Researcher: The target is a Bacillus cereus group SH3b domain-containing protein, possibly just one domain: MLKRKMSVFVLSFLTLAATFFPSGHAAFADGPGYYTVMSNGEYVNMRSGPSTRYGIMLAYKPGSFLYVDCYKHGAYITGYYGTSNIWNHVYDPNLNTYGYISDTYMYTGSSSPVVPMCHSDR
The starting antibody Fv is: VH: EVQLLESGGGLVQPGGSLRLSCAASGITFDNASVLYWVRQAPGKGLEWIGSIIGRGRTRTYYADSAKGRFTISRDNSKNTLYLQMNSLRAEDTAVYYCARIEPRGHELFNLWGQGTLVTVSS VL: DIQMTQSPSSLSASVGDRVTITCQASESIYNNALAWYQQKPGKAPKLLIYRASTLQSGVPSRFSGSGSGTDFTLTISSLQPEDFATYYCQQMSSTEPFAYTFGGGTKVEIK
How does it sit?

Modeller: All structures and binding outcomes here are model predictions, not measurements. Numbering is sequential along each chain, and residues without HC (heavy chain) or LC (light chain) are the target's. CDR-H3 and the LC loops surround the target's Tyr91 to Thr97 stretch, while CDR-H1 and CDR-H2 meet Tyr34, Phe65 and Tyr67.

Researcher: What about LC Y30R+N32I in CDR-L1? LC Tyr30 rests against Tyr43, and LC Asn32 grazes Leu95.

Modeller: Predicted affinity is lower. The arginine touches and hydrogen-bonds Tyr43, and the isoleucine still only grazes Leu95. Hydrogen bonds to Asn94 and Asn96 disappear elsewhere, perhaps outweighing that gain.

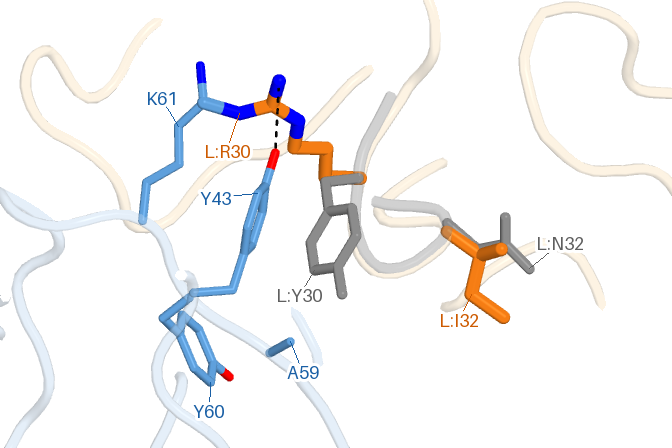
LC Y30R+N32I near target Tyr43 and Tyr60, with old side chains gray, new ones orange and target residues blue. In every panel, a dashed line is a polar contact in that particular model; a bond that most other predictions lack is treated as absent in the text.

Researcher: And HC G105K with LC N31S? The CDR-H3 glycine's backbone bonds to Asn96; the CDR-L1 asparagine touches Leu58 and Leu95 and bonds to Ala59's backbone.

Modeller: This mutant has lower predicted affinity. The lysine finds no lasting partner, and the serine keeps only Leu95, probably being too short to reach Ala59.

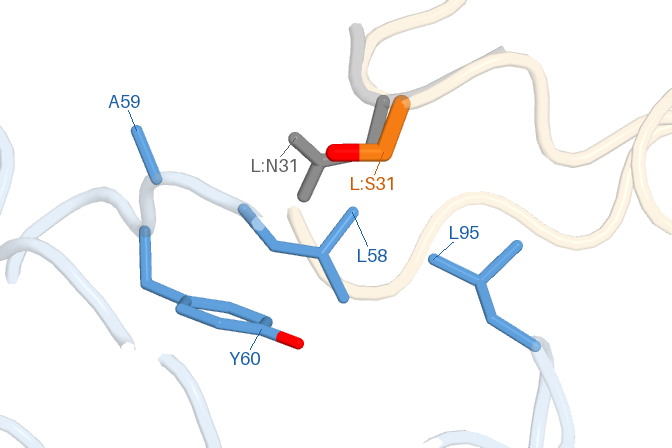
LC N31S beside target Leu58, Ala59 and Leu95.

Researcher: HC I101H+F109M in CDR-H3? The isoleucine lies against Pro93 and Asn94, the phenylalanine against Asn94 and Asn96.

Modeller: Predicted affinity is essentially unchanged, and the parent stays. The histidine only skims the target and the methionine loses touch, suggesting the original contacts contribute little.

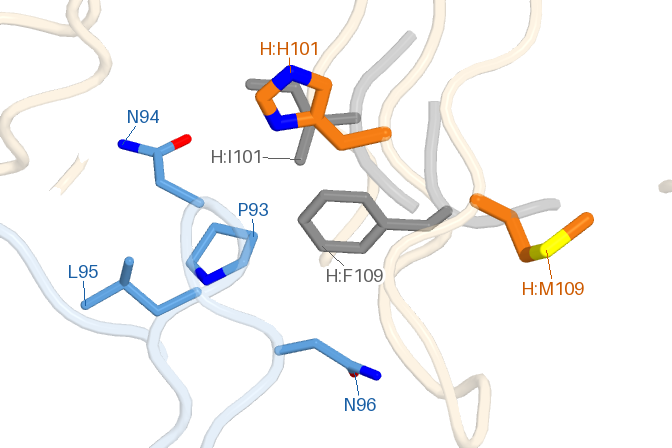
HC I101H+F109M beside target Pro93 to Asn96.

Researcher: HC R57W+R59Y in CDR-H2? HC Arg57 salt-bridges Asp30 and bonds to Tyr35; HC Arg59 bonds to Thr36 and Gly63's backbone and touches Phe65.

Modeller: They give lower predicted affinity. The tryptophan meets Phe28, the tyrosine hardly reaches Phe65, and HC Ile53 loses Phe65. The rings apparently fail to replace the arginines' polar contacts.

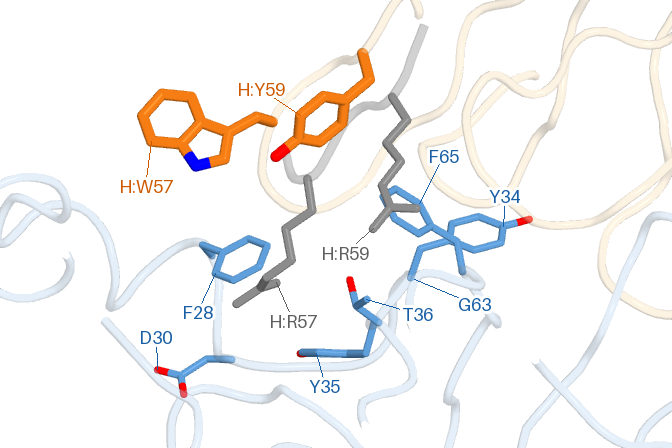
HC R57W+R59Y near target Phe28, Asp30, Thr36 and Phe65.

Researcher: HC R57A+E102L+R104D? Besides that arginine's Asp30 and Tyr35 contacts, this involves HC Glu102 and HC Arg104, whose backbones bond to Tyr91.

Modeller: Predicted affinity comes out lower. The alanine has no steady contact, the leucine keeps its backbone bond, and the aspartate bonds to Tyr98 instead. Losing the salt bridge may matter, but HC Gly105 also releases Asn96.

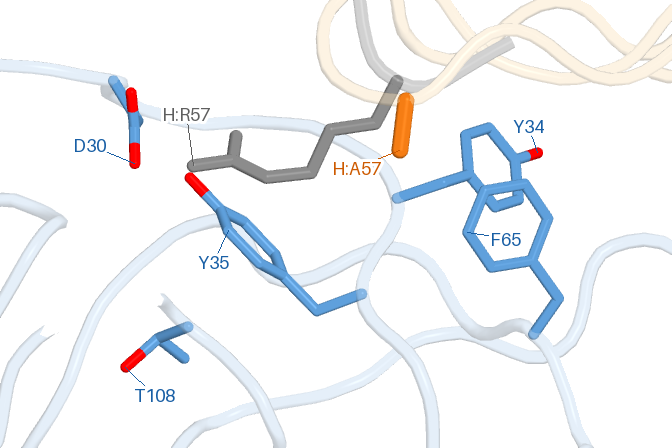
HC R57A near target Asp30 and Tyr35.

Researcher: HC I101R+R104P? These replace the isoleucine against Pro93 and Asn94 and the arginine bonded to Tyr91.

Modeller: Predicted affinity is higher, so this becomes the parent. The new arginine touches Pro93, while the proline loses the Tyr91 bond and skims Tyr98. HC Asn31 gains bonds to Pro32's backbone and Tyr67, and LC Ser93 replaces LC Met92 in bonding Asn94. Proline may stiffen CDR-H3 helpfully, though neither change is isolated.

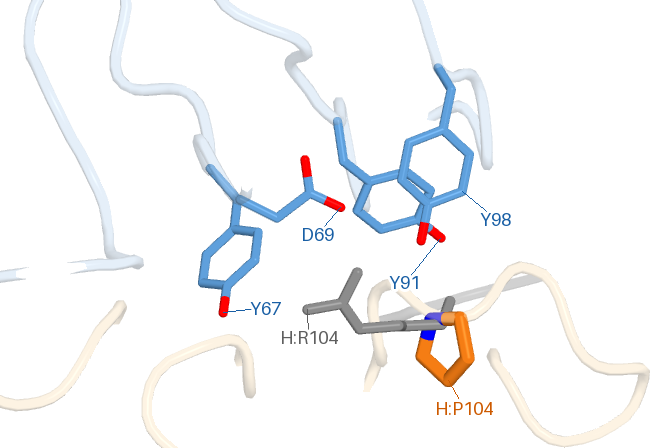
HC R104P near target Tyr91 and Tyr98.

Researcher: HC F109Y with LC S94Y? The phenylalanine now touches Asn96. The CDR-L3 serine bonds to Asp92 and Asn94 and pairs backbones with Phe65.

Modeller: The pair brings higher predicted affinity and is carried forward. HC Tyr109 touches Pro93 and Asn96 and bonds to the Pro93 and Asn94 backbone. LC Tyr94 keeps the Asp92 and Phe65 bonds while nestling among Tyr60, Ser64, Leu66 and Asn94. Tyrosine plausibly suits both sites by combining a broad ring with a hydroxyl.

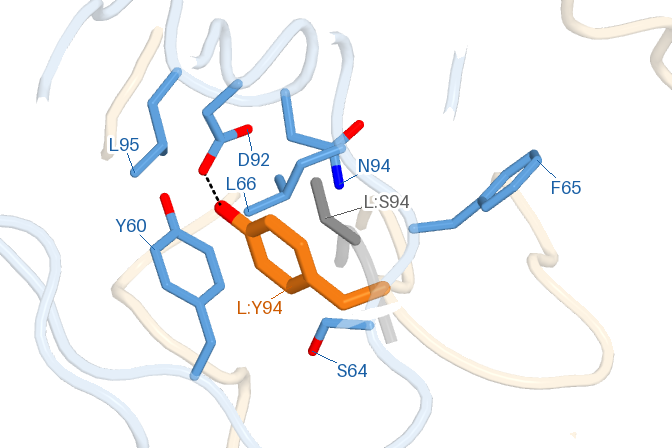
LC S94Y among target Tyr60, Ser64, Asp92 and Asn94.

Researcher: HC N31I with LC R51I? The CDR-H1 asparagine bonds to Pro32's backbone and touches Tyr67; the CDR-L2 arginine touches Leu95 and bonds to Thr97.

Modeller: Predicted affinity is much lower. The isoleucines keep the Tyr67 and Leu95 contacts, but their side chains cannot hydrogen-bond. HC Tyr109 also loses its backbone partners, so weakened anchoring around Pro93 to Thr97 is a likely cause.

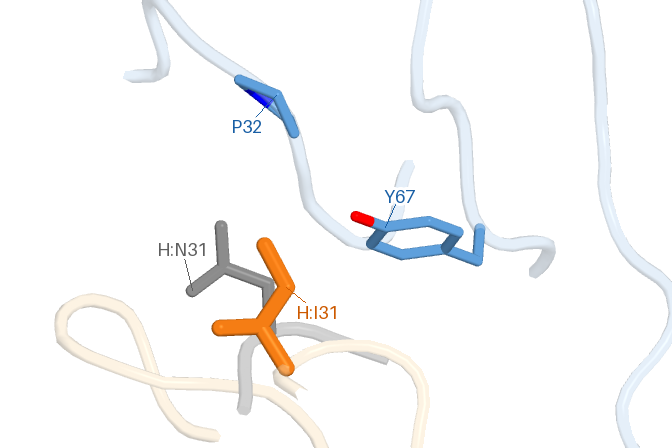
HC N31I beside target Pro32 and Tyr67.

Researcher: HC N31F+Y109L with LC S93D? The old residues bond to Pro32, the Pro93 and Asn94 backbone, and Asn94, respectively.

Modeller: The result is much lower predicted affinity. The complex cannot be placed reliably, so new contacts are unknown. Removing the tyrosine's hydroxyl is one possible cause.

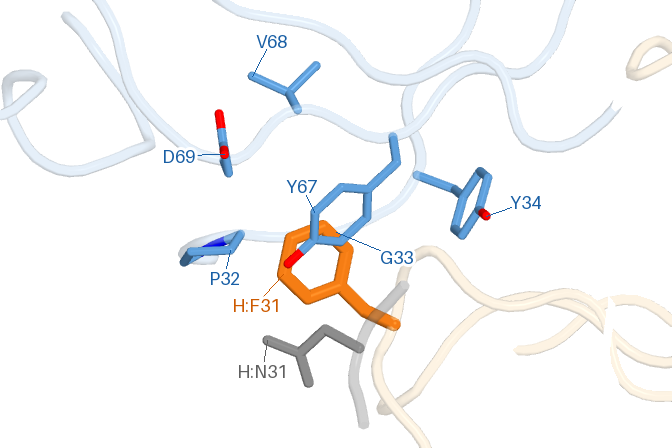
HC N31F, laid onto the parent's pose, near target Pro32 and Tyr67.

Researcher: HC R59Q+R101N? HC Arg59 bonds to Thr36 and touches Phe65, while HC Arg101 now just brushes Pro93 and Asn94.

Modeller: Predicted affinity holds about level, and the parent stays. The glutamine keeps Phe65 without the Thr36 bond, and the asparagine skims Pro93. Neither positive charge seems essential.

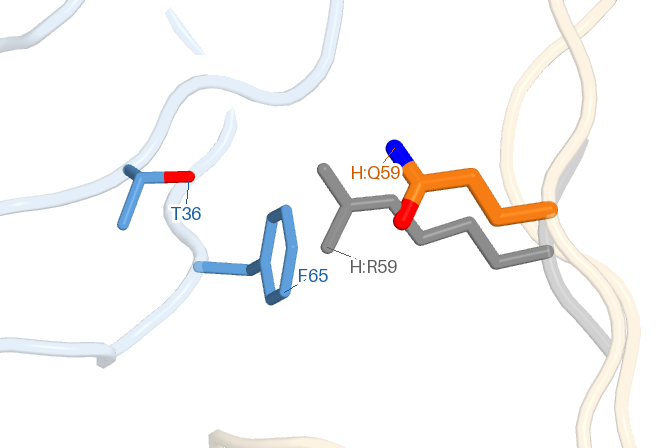
HC R59Q beside target Thr36 and Phe65.

Researcher: HC G56E+H106D with LC T95V? The CDR-H2 glycine has no steady partner, the CDR-H3 histidine bonds to Asn96, and the CDR-L3 threonine touches Gly63.

Modeller: With higher predicted affinity, this mutant becomes the parent. Neither acidic residue holds the target, but the valine covers Gly63 and Ser64, and HC framework Tyr61 reaches Phe65. Better nonpolar fit may explain it, despite the loss of the histidine's bond and HC Asn31's bond to Pro32.

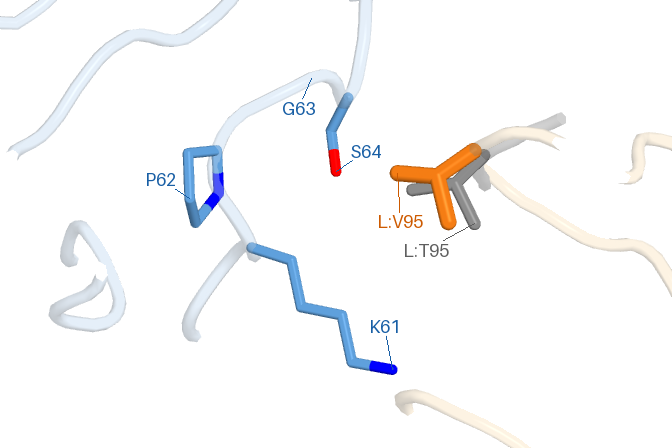
LC T95V beside target Gly63 and Ser64.

Researcher: HC R57W with LC Y94K? The arginine no longer has a steady contact; the tyrosine touches Tyr60, Ser64 and Asn94 and bonds to Asp92.

Modeller: Predicted affinity is lower here. The tryptophan meets Ala29, and the lysine salt-bridges Asp92 but loses the ring's contacts. Filling this site probably matters more than pairing charges.

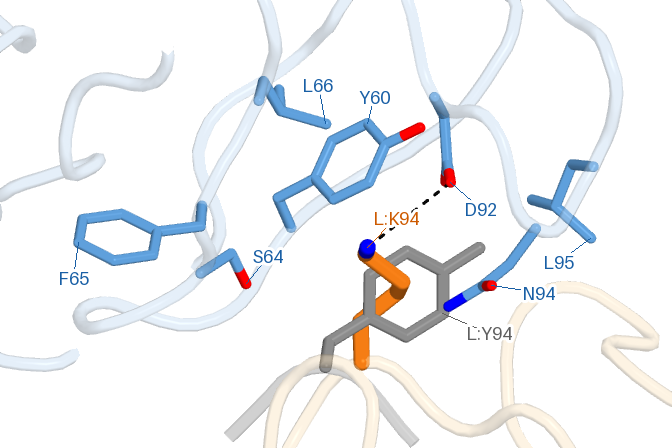
LC Y94K among target Tyr60, Ser64 and Asp92.

Researcher: LC S93N+V95S? The serine's backbone bonds to Asn94, and the valine covers Gly63 and Ser64.

Modeller: These lead to lower predicted affinity. The asparagine loses the bond, the new serine merely brushes Lys61, and HC Tyr61 leaves Phe65. CDR-L3 seems to sit less snugly.

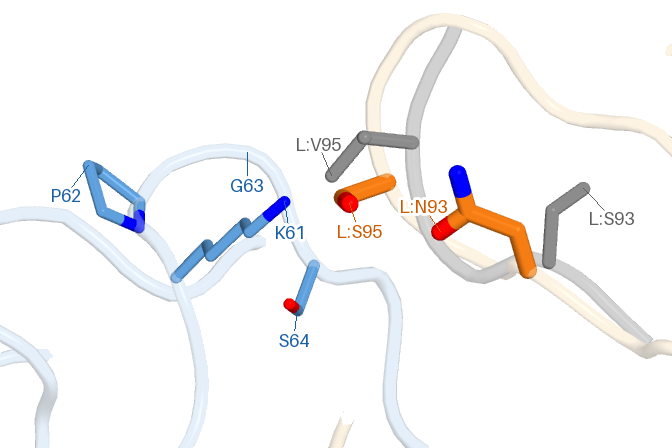
LC S93N+V95S near target Lys61 to Ser64.

Researcher: HC R57N with LC M92F? The arginine has no lasting partner, and the CDR-L3 methionine lies against Asn94.

Modeller: Much lower predicted affinity follows. The asparagine stays unengaged, while the phenylalanine touches Asn94 and adds a backbone bond to it. Contacts with Thr36, Ala59 and Ser64 vanish elsewhere. The rigid ring may shift neighbouring loops, but the contacts hardly explain so large a drop.

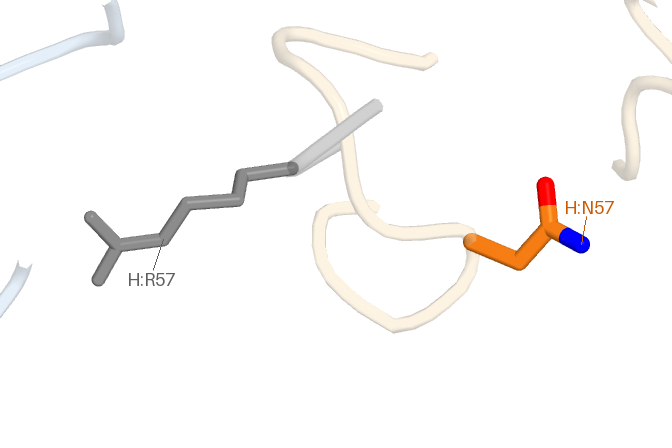
HC R57N, with the parent laid onto the mutant's pose and no target residue close enough to draw.

Researcher: HC I53V+R57W with LC A33N? The CDR-H2 isoleucine touches Tyr34 and Phe65, the arginine is unengaged, and the CDR-L1 alanine skims Asn94 and Leu95.

Modeller: Predicted affinity ends up much lower, with no dependable binding arrangement. Valine might underfill the aromatic patch, or asparagine crowd Leu95, but no contacts are available to check.

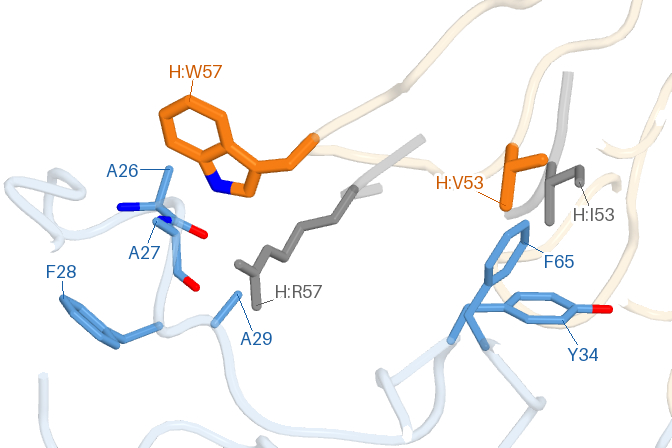
HC I53V+R57W, laid onto the parent's pose, near target Phe28, Tyr34 and Phe65.

Researcher: HC V34I+P103E with LC Y100A? The CDR-H1 valine touches Pro93, the CDR-H3 proline touches Tyr91, and the CDR-L3 tyrosine bonds to Asn94.

Modeller: This mutant's predicted affinity is much lower. The isoleucine adds Tyr34 and the glutamate trades Tyr91 for a Tyr98 bond, but the alanine cannot reach Asn94. Losing that anchor and the proline's rigidity could both contribute.

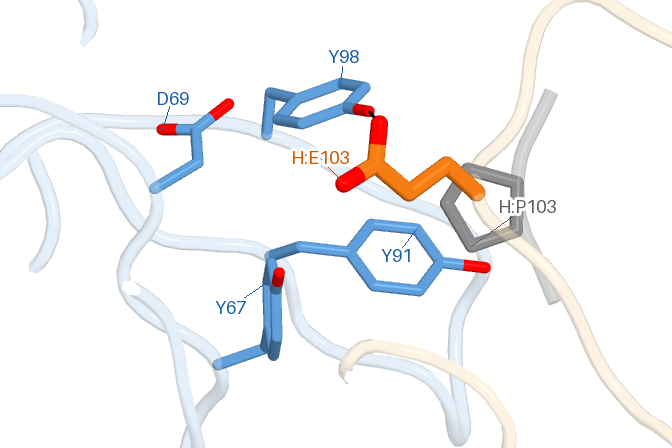
HC P103E near target Tyr91 and Tyr98.

Researcher: Which design is best overall?

Modeller: The one with HC G56E+I101R+R104P+H106D+F109Y and LC S94Y+T95V, whose predicted affinity is much higher than at the start and whose interface is confidently modelled: VH: EVQLLESGGGLVQPGGSLRLSCAASGITFDNASVLYWVRQAPGKGLEWIGSIIGRERTRTYYADSAKGRFTISRDNSKNTLYLQMNSLRAEDTAVYYCARREPPGDELYNLWGQGTLVTVSS VL: DIQMTQSPSSLSASVGDRVTITCQASESIYNNALAWYQQKPGKAPKLLIYRASTLQSGVPSRFSGSGSGTDFTLTISSLQPEDFATYYCQQMSYVEPFAYTFGGGTKVEIK

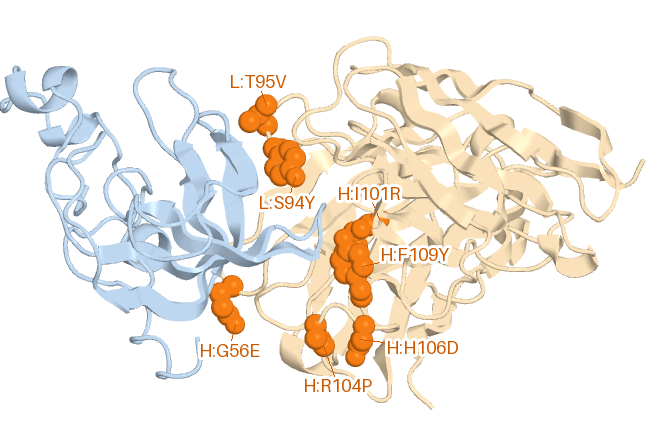
The final complex, with the target pale blue, the binder pale orange and changed side chains as orange spheres.

Researcher: What does this target want from a binder?

Modeller: The predictions favor surrounding its Asp92 to Thr97 stretch with side chains that both fit closely and hydrogen-bond: tyrosines at HC 109, LC 94 and LC 100, and arginine at LC 51, supported by LC Ser93 and LC Met92. LC Tyr30 and LC Asn31 hold the backbone around Ala59. Nonpolar residues suit the flanks: HC Ile53 on Tyr34 and Phe65, HC Pro103 on Tyr91, and LC Val95 on Gly63 and Ser64. HC 59 and HC 101 appear more tolerant.

The predictions disfavor stripping polar groups from those anchors, shrinking the CDR-L3 contact residues, or trading a well-fitted ring for a charge. Every mutant replacing HC Asn31 or HC Arg57 also has lower predicted affinity. Since all changes come in combinations, each single-position preference remains an inference.